# Changing a nanobody against a bacterial SMI1/KNR4 family protein

The target was a bacterial SMI1/KNR4 family protein: MDILTRYLEAYESVIRGPVDAEVADAILTRHGVSNGSYRSWLLASGGGPIGPDWYDGVEELQQSQEKFKEEKWNVAGFVIGWDGAGNPIVLSNGGKILIEDHNFGGIHELAESFDELLAANIR

The starting binder was a 121-residue nanobody (VHH): QVQLQESGGGLVQAGGSLRLSCAASGTIVSINMMGWYRQAPGKEREFVAAITALGGTNYADSVKGRFTISRDNAKNTVYLQMNSLKPEDTAVYYCAVKARVGDGFDLEYYWGQGTQVTVSS

Structure prediction before any mutation:
Amino acid sequence: MDILTRYLEAYESVIRGPVDAEVADAILTRHGVSNGSYRSWLLASGGGPIGPDWYDGVEELQQSQEKFKEEKWNVAGFVIGWDGAGNPIVLSNGGKILIEDHNFGGIHELAESFDELLAANIR
Amino acid sequence: QVQLQESGGGLVQAGGSLRLSCAASGTIVSINMMGWYRQAPGKEREFVAAITALGGTNYADSVKGRFTISRDNAKNTVYLQMNSLKPEDTAVYYCAVKARVGDGFDLEYYWGQGTQVTVSS
Repeated sequence: MDILTRYLEAYESVIRGPVDAEVADAILTRHGVSNGSYRSWLLASGGGPIGPDWYDGVEELQQSQEKFKEEKWNVAGFVIGWDGAGNPIVLSNGGKILIEDHNFGGIHELAESFDELLAANIR
Repeated sequence: QVQLQESGGGLVQAGGSLRLSCAASGTIVSINMMGWYRQAPGKEREFVAAITALGGTNYADSVKGRFTISRDNAKNTVYLQMNSLKPEDTAVYYCAVKARVGDGFDLEYYWGQGTQVTVSS
């Protein structure tokens, strides 16, 4: 059973549910996002929690990019969510999942890849 | 609420080593990040090192290669191994934790009282 299927089974009651590929791809293409693992998760889940953090569905992604740019964070990439203290969680061009923490300072790696982020938070 | 208990500070000669510990206790749902900051007299508090829930580490440039952060999940404890200490490392070292303590997604920051590290030449 692949990682995404295991995630969906574990998080079924808290995720938003599947979304139309045309809607998701319009946003992802606009921002140059080609990460297949992230795309598959977005389509199947529609957004929701992964472990302790909340990740955007298609309804929030565009606004999150605008907020991210306006707040002038140092980390580079596509914002996929925000932690519970308002820090951006970012999918980098290299596929790593990063967070910039305003209080601790600095850019920190949450996972080496989106698949690893999912796998670490299934058990 | 979360309580942080720091230990391991003291006086050491340049080139020496110290190991700081910080134990987190209380009502904790999950610990998102643990780390260390320091503040020398008359200076702003600065980041030293942090470790994420998945074990990813980050260090200030001034301590890379000399300091090592680690955590013991069974004890909710973070450690800072400080080697090759220099007089410029003299500071109060603060433990910091970002954790979820309630039933929502809000994260709270907790800071220790600090432990003095003094490096003499």

Residues were numbered sequentially along each chain, not by an antibody scheme. Nothing here was measured: every structure and outcome was computed.

The site combined strands, loops and part of a helix. Target Phe104, in a loop, lay against binder Met33, Tyr37, Ala96 and Tyr109. Nearby, the acidic target residues Asp83 and Asp101 faced CDR3, while CDR2 touched target His108 in a strand and Ala120 in a helix.

Each round made one change to the reference, meaning the best binder so far.

## Round 1: p.Tyr109Ala

Here is what p.Tyr109Ala did to the binder: it sharply lowered predicted affinity. In CDR3, Tyr109 had rested against target Ala85, Asp101, Asn103 and Phe104 and hydrogen-bonded to Asn87 and Asp101. The variant could not be placed reliably, plausibly because alanine offered neither a ring for packing nor a hydroxyl for bonding. The starting design remained the reference.

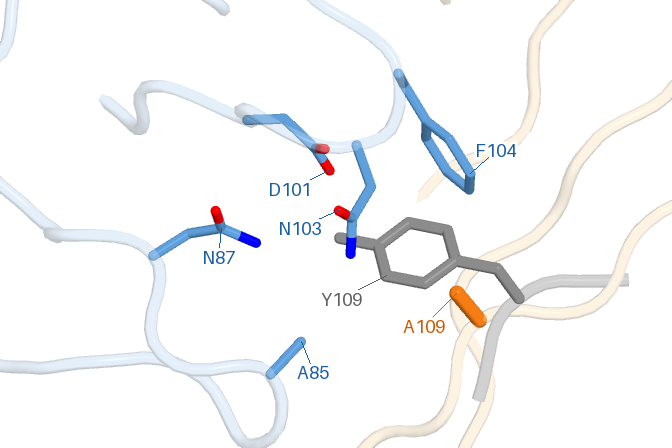
The p.Tyr109Ala change, with the old side chain gray, the new one orange, and target residues including Asn87, Asp101 and Phe104 blue. Here and below, any dashes link polar atoms that lie close in one sampled model; the discussion ignores those that don't recur across predictions.

## Round 2: p.Lys98Tyr

The change was p.Lys98Tyr, and the modelled effect was a far looser hold. Lys98, in CDR3, had formed salt bridges with target Asp83 and Asp101. No dependable complex emerged with tyrosine, whose bulky, neutral ring presumably left both carboxylates without their positive partner. Lysine stayed.

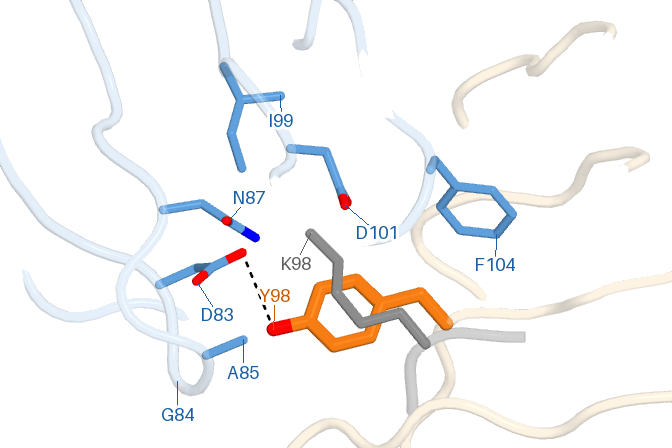
The p.Lys98Tyr change near target Asp83, Asp101 and Phe104.

## Round 3: p.Asn58Tyr

With p.Asn58Tyr in place, the binder was predicted to bind far worse. Asn58, in CDR2, had lain against target His108. The larger ring may have crowded that strand, but the variant's placement was too uncertain to tell. The change was dropped.

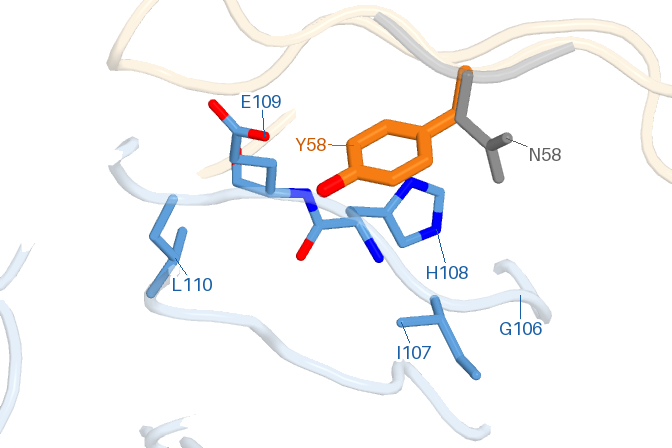
The p.Asn58Tyr variant overlaid on the earlier design's pose, beside target Ile107, His108 and Glu109.

## Round 4: p.Met33Leu

The p.Met33Leu variant's computed affinity rose above that of the reference. In CDR1, methionine had touched target Phe104 and His108, whereas leucine touched only His108 in this model. The contacts therefore did not explain the gain, although a less flexible hydrophobic side chain can cost less to immobilize on binding. This variant became the reference.

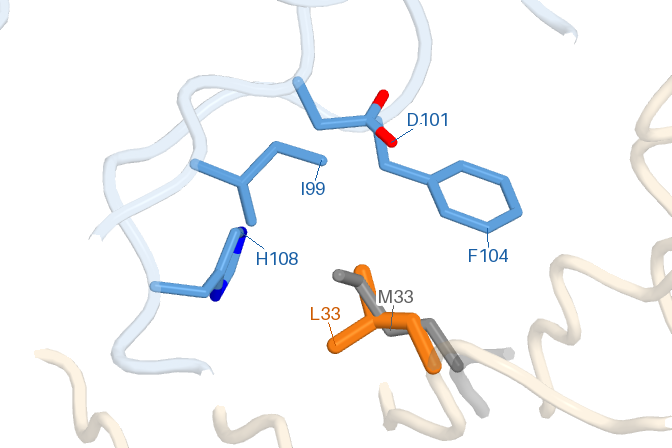
The p.Met33Leu change beside target Phe104 and His108.

## Round 5: p.Tyr109Trp

The p.Tyr109Trp change left the predicted hold much looser than the reference's. Binder Tyr109 had combined packing around target Ala85 and Phe104 with hydrogen bonds to Asn87 and Asp101. Tryptophan gave no trustworthy arrangement, suggesting that aromatic character could not make up for a larger shape and a missing hydroxyl. Tyrosine was kept.

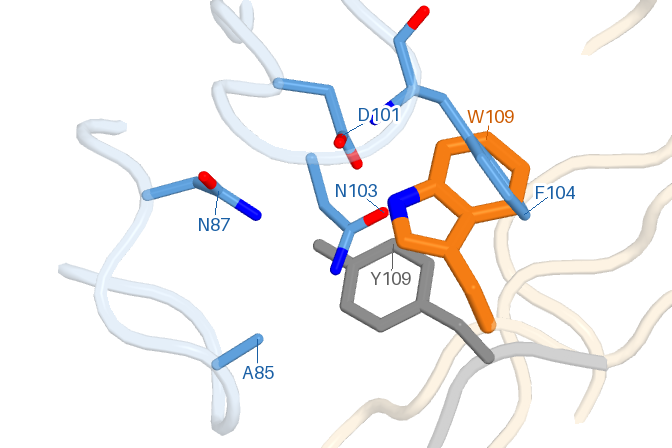
The p.Tyr109Trp variant superimposed on the earlier design's pose, near target Asn87, Asp101 and Phe104.

## Round 6: p.Gly56Tyr

Here is what p.Gly56Tyr did: it raised predicted affinity. Gly56, in CDR2, had only grazed target Glu109. Tyrosine lay across target Glu109, Leu110, Ala111, Glu112 and Glu116 and hydrogen-bonded to Glu116, which binder Leu54 now also touched.

The ring apparently covered surface that glycine, lacking a side chain, had left open, and carried a hydrogen-bond donor out to the helix. The new reference held both Leu33 and Tyr56.

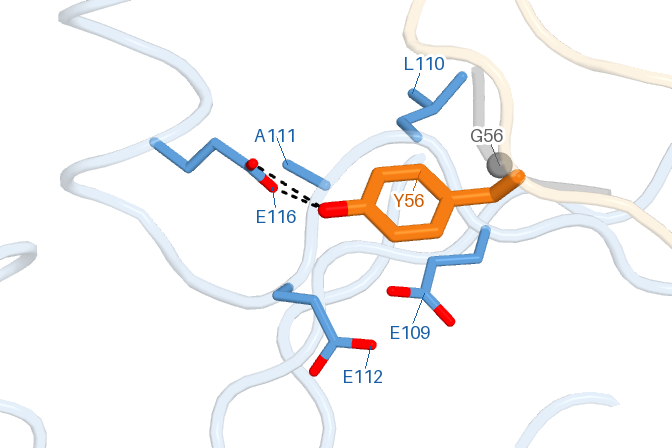
The p.Gly56Tyr change with target Glu109, Leu110, Ala111, Glu112 and Glu116.

## Round 7: p.Tyr56Asn

The change was p.Tyr56Asn, and the computed hold became far looser. Asparagine touched target Glu109 and hydrogen-bonded to its backbone, but gave up tyrosine's wider packing and its bond to Glu116. Binder Thr52 also lost a hydrogen bond to the target Glu109 backbone, and binder Leu54 lost contact with target Glu116. Asparagine seemed too short to span the patch, and Tyr56 stayed.

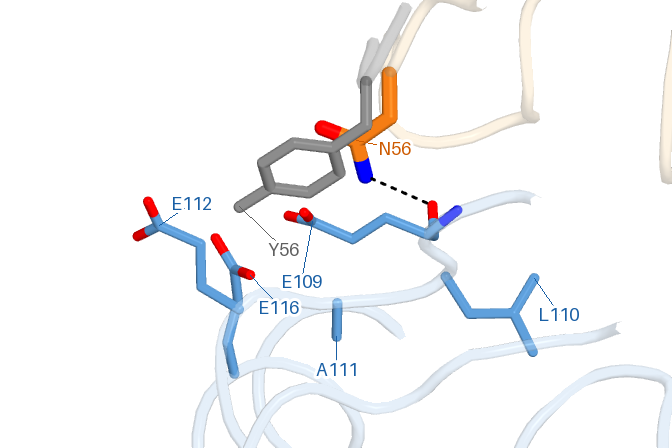
The p.Tyr56Asn change near target Glu109, Ala111 and Glu116.

## Round 8: p.Tyr56Asp

With p.Tyr56Asp in place, the binder was expected to bind much worse. Tyrosine had reached from target Glu109 to Glu116, but the aspartate variant had no reliable placement. Besides removing the ring, the change probably brought a negative charge too near target Glu109, Glu112 and Glu116. The reference stood.

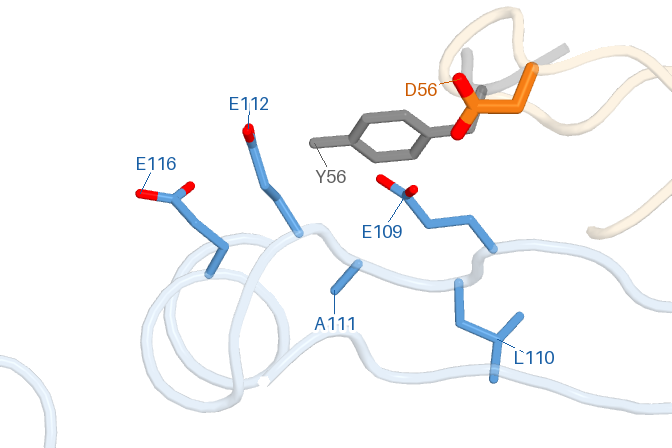
The p.Tyr56Asp change among target Glu109, Glu112 and Glu116.

## Round 9: p.Tyr109Lys

The p.Tyr109Lys variant's predicted affinity sank far below that of the reference. A positive charge might have seemed suited to target Asp101, yet no convincing complex resulted. A flexible chain presumably could not reproduce tyrosine's flat packing surface together with its bonds to target Asn87 and Asp101. The change was discarded.

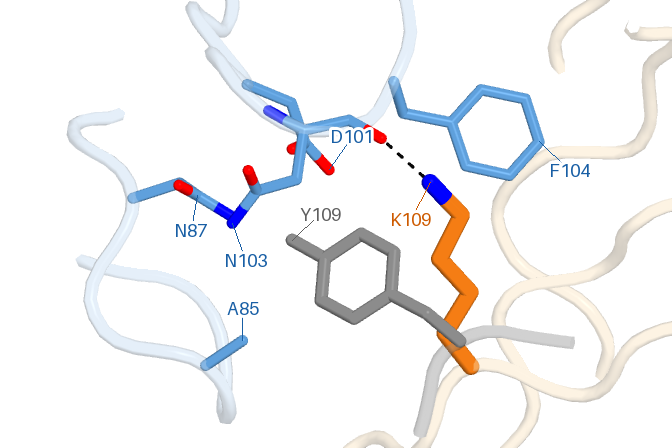
The p.Tyr109Lys change near target Asn87, Asp101 and Phe104.

## Round 10: p.Leu107Tyr

The p.Leu107Tyr change left the modelled hold tighter than the reference's. In CDR3, leucine had rested on target Asp83 and Gly84. Tyrosine kept the Asp83 contact, lost Gly84 and added a hydrogen bond to target Asp53.

Elsewhere, binder Ala50 gained contact with target Phe104 as binder Trp111 lost it, and binder Lys98 settled against target Asp101. A hydroxyl plausibly suited this acidic area better than hydrocarbon alone, though the other shifts may have contributed. Tyr107 joined Leu33 and Tyr56 in the reference.

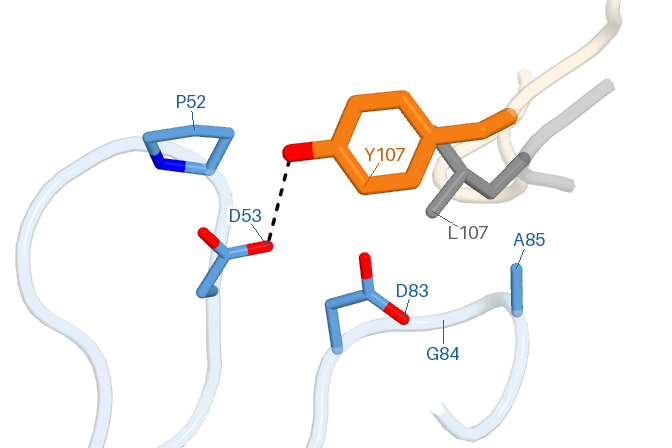
The p.Leu107Tyr change beside target Asp53, Asp83 and Gly84.

## Round 11: p.Leu54Trp

Here is what p.Leu54Trp did: it greatly lowered computed affinity. Leu54, in CDR2, had nestled against target Ala111, Glu116 and Ala120. The variant's binding position was unresolved, perhaps because the rigid indole was too large for this spot between strand and helix. Leucine was retained.

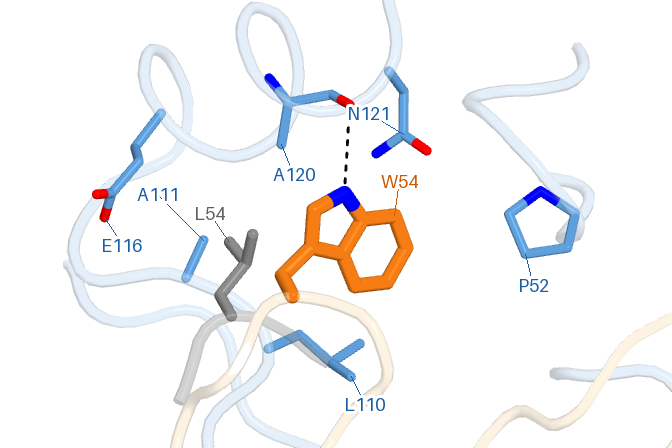
The p.Leu54Trp change near target Ala111, Glu116 and Ala120.

## Round 12: p.Tyr56His

The change was p.Tyr56His, and the predicted effect was a looser hold. Histidine touched target Glu109 and hydrogen-bonded to both Glu109 and Glu116, but lost tyrosine's packing against Ala111 and Glu112. The setback was milder than those with asparagine or aspartate, suggesting that reaching Glu116 helped but that broad coverage also mattered. Tyr56 stayed.

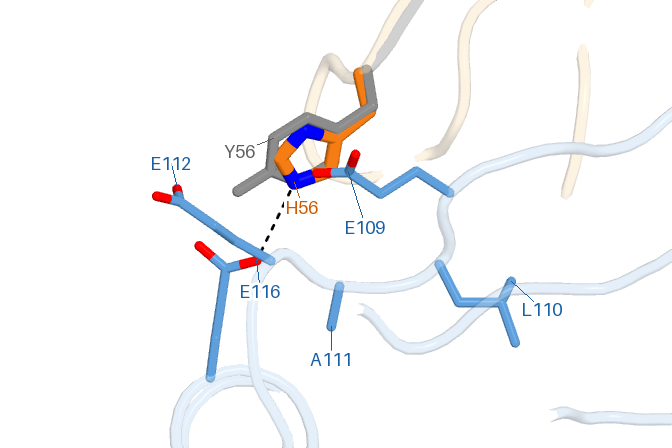
The p.Tyr56His change with target Glu109, Ala111, Glu112 and Glu116.

## Round 13: p.Tyr109Leu

With p.Tyr109Leu in place, modelled binding was far worse. Leucine's side chain could not make tyrosine's hydrogen bonds to target Asn87 and Asp101, and the variant found no credible fit. Hydrophobic bulk alone appeared insufficient for this partly polar site. The reference was unchanged.

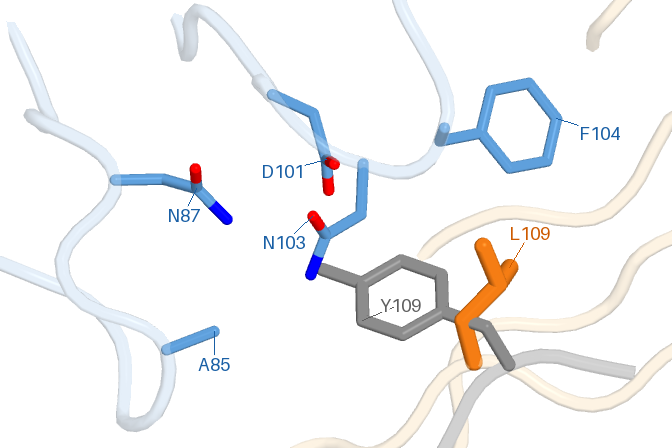
The p.Tyr109Leu change near target Ala85, Asn87 and Asp101.

## Round 14: p.Tyr109Trp

The p.Tyr109Trp variant's expected affinity fell far below that of the reference, which now carried Tyr56 and Tyr107. As in round 5, the complex could not be modelled with confidence. The contacts gained elsewhere apparently did not compensate for losing tyrosine's fit against target Asn87, Asp101 and Phe104. Tyr109 was kept.

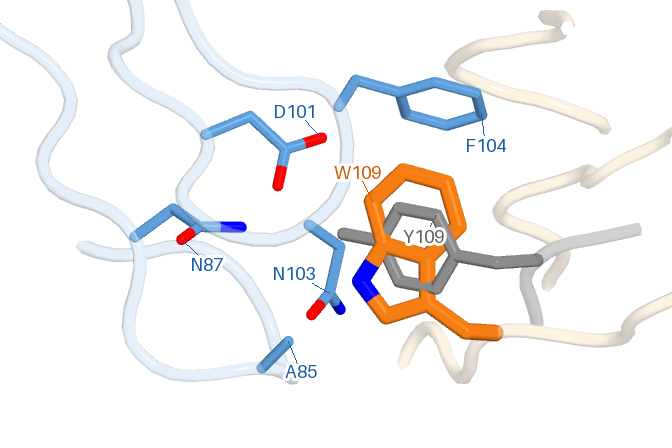
The p.Tyr109Trp change beside target Asn87, Asp101, Asn103 and Phe104.

## Round 15: p.Thr52Pro

The p.Thr52Pro change left the predicted hold far looser than the reference's. Thr52, in CDR2, had hydrogen-bonded to the backbone of target Glu109. Proline had no hydrogen-bond donor and may also have distorted the loop bearing binder Leu54 and Tyr56, though no reliable structure showed this. Threonine remained.

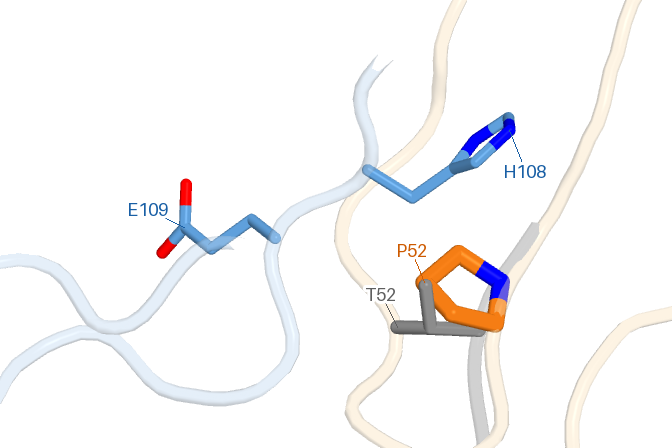
The p.Thr52Pro variant overlaid on the earlier design's pose, beside target His108 and Glu109.

## Round 16: p.Arg100Gly

Here is what p.Arg100Gly did: it kept predicted affinity about the same. Arg100, in CDR3, had leaned on target Pro52, whereas glycine made no lasting contact. Binder Tyr107 gained contact with target Gly84, and binder Lys98 lost its packing against target Asp101. Either the arginine contributed little or these shifts balanced out. The reference kept Arg100.

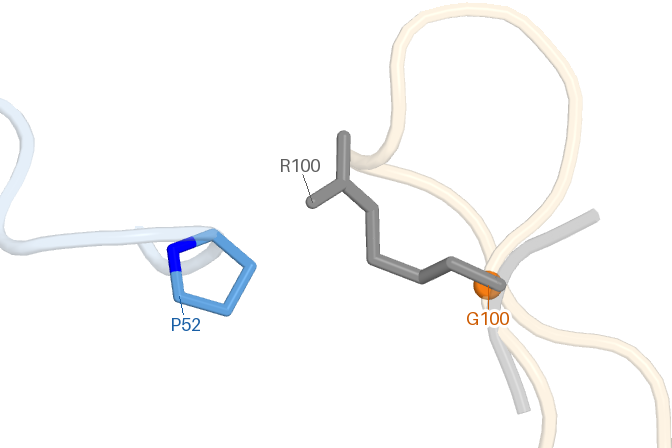
The p.Arg100Gly change beside target Pro52.

## Round 17: p.Val97Tyr

The change was p.Val97Tyr, and the computed hold became much looser. Val97, in CDR3, had only brushed target Phe104. Tyrosine made no consistent target contact, and neighboring binder Lys98 lost its packing against target Asp101.

That same loss had been tolerated in round 16, so the contacts did not explain this large drop. The ring may instead have disturbed the base of CDR3. Valine stayed.

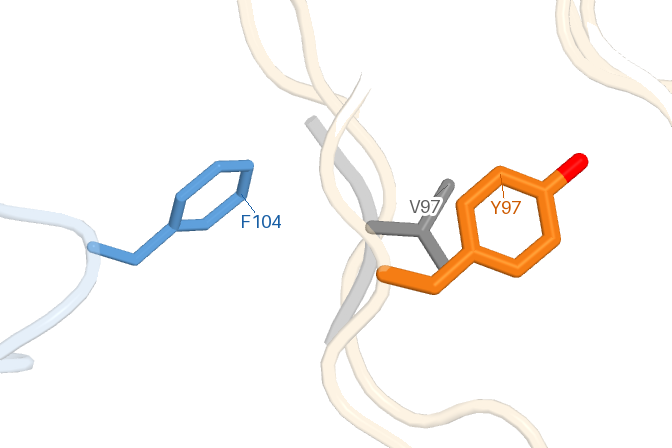
The p.Val97Tyr change near target Phe104.

## The resulting design

The best design overall carried p.Met33Leu + p.Gly56Tyr + p.Leu107Tyr: QVQLQESGGGLVQAGGSLRLSCAASGTIVSINLMGWYRQAPGKEREFVAAITALGYTNYADSVKGRFTISRDNAKNTVYLQMNSLKPEDTAVYYCAVKARVGDGFDYEYYWGQGTQVTVSS

It was predicted to bind far better than the starting nanobody, and its interface was modelled with confidence. In this complex, binder Leu33 touched both target Phe104 and His108.

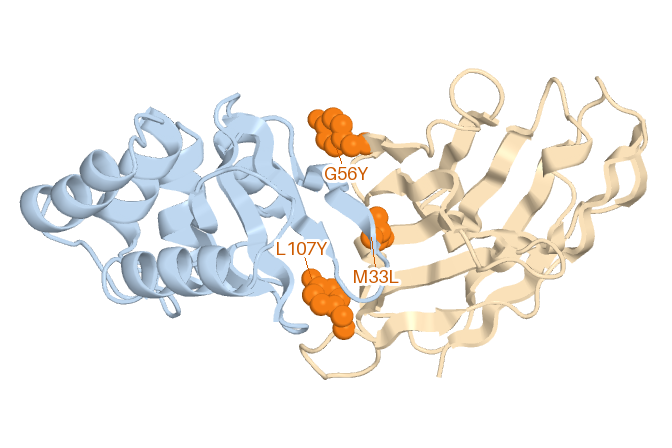
The whole final complex, with the target pale blue, the binder pale orange, and the side chains from p.Met33Leu + p.Gly56Tyr + p.Leu107Tyr as orange spheres.

## What this target wanted from a binder

In CDR3, the predictions favored a positive Lys98 between target Asp83 and Asp101, and a Tyr109 that both packed near target Phe104 and bonded to Asn87 and Asp101. Binder Leu33, Tyr37, Ala50 and Ala96 completed a largely hydrophobic setting for Phe104.

They also favored tyrosines that paired packing with a hydrogen bond to a carboxylate: binder Tyr56 with target Glu116, and binder Tyr107 with target Asp53. CDR2 fared best with Leu54 against the helix and the small, polar Thr52 and Asn58 bonding to the target's strand backbone.

The predictions argued against replacing binder Tyr109, even with tryptophan, and against shorter or acidic side chains at position 56, proline at 52, and bulky aromatics at 54, 58, 97 or 98.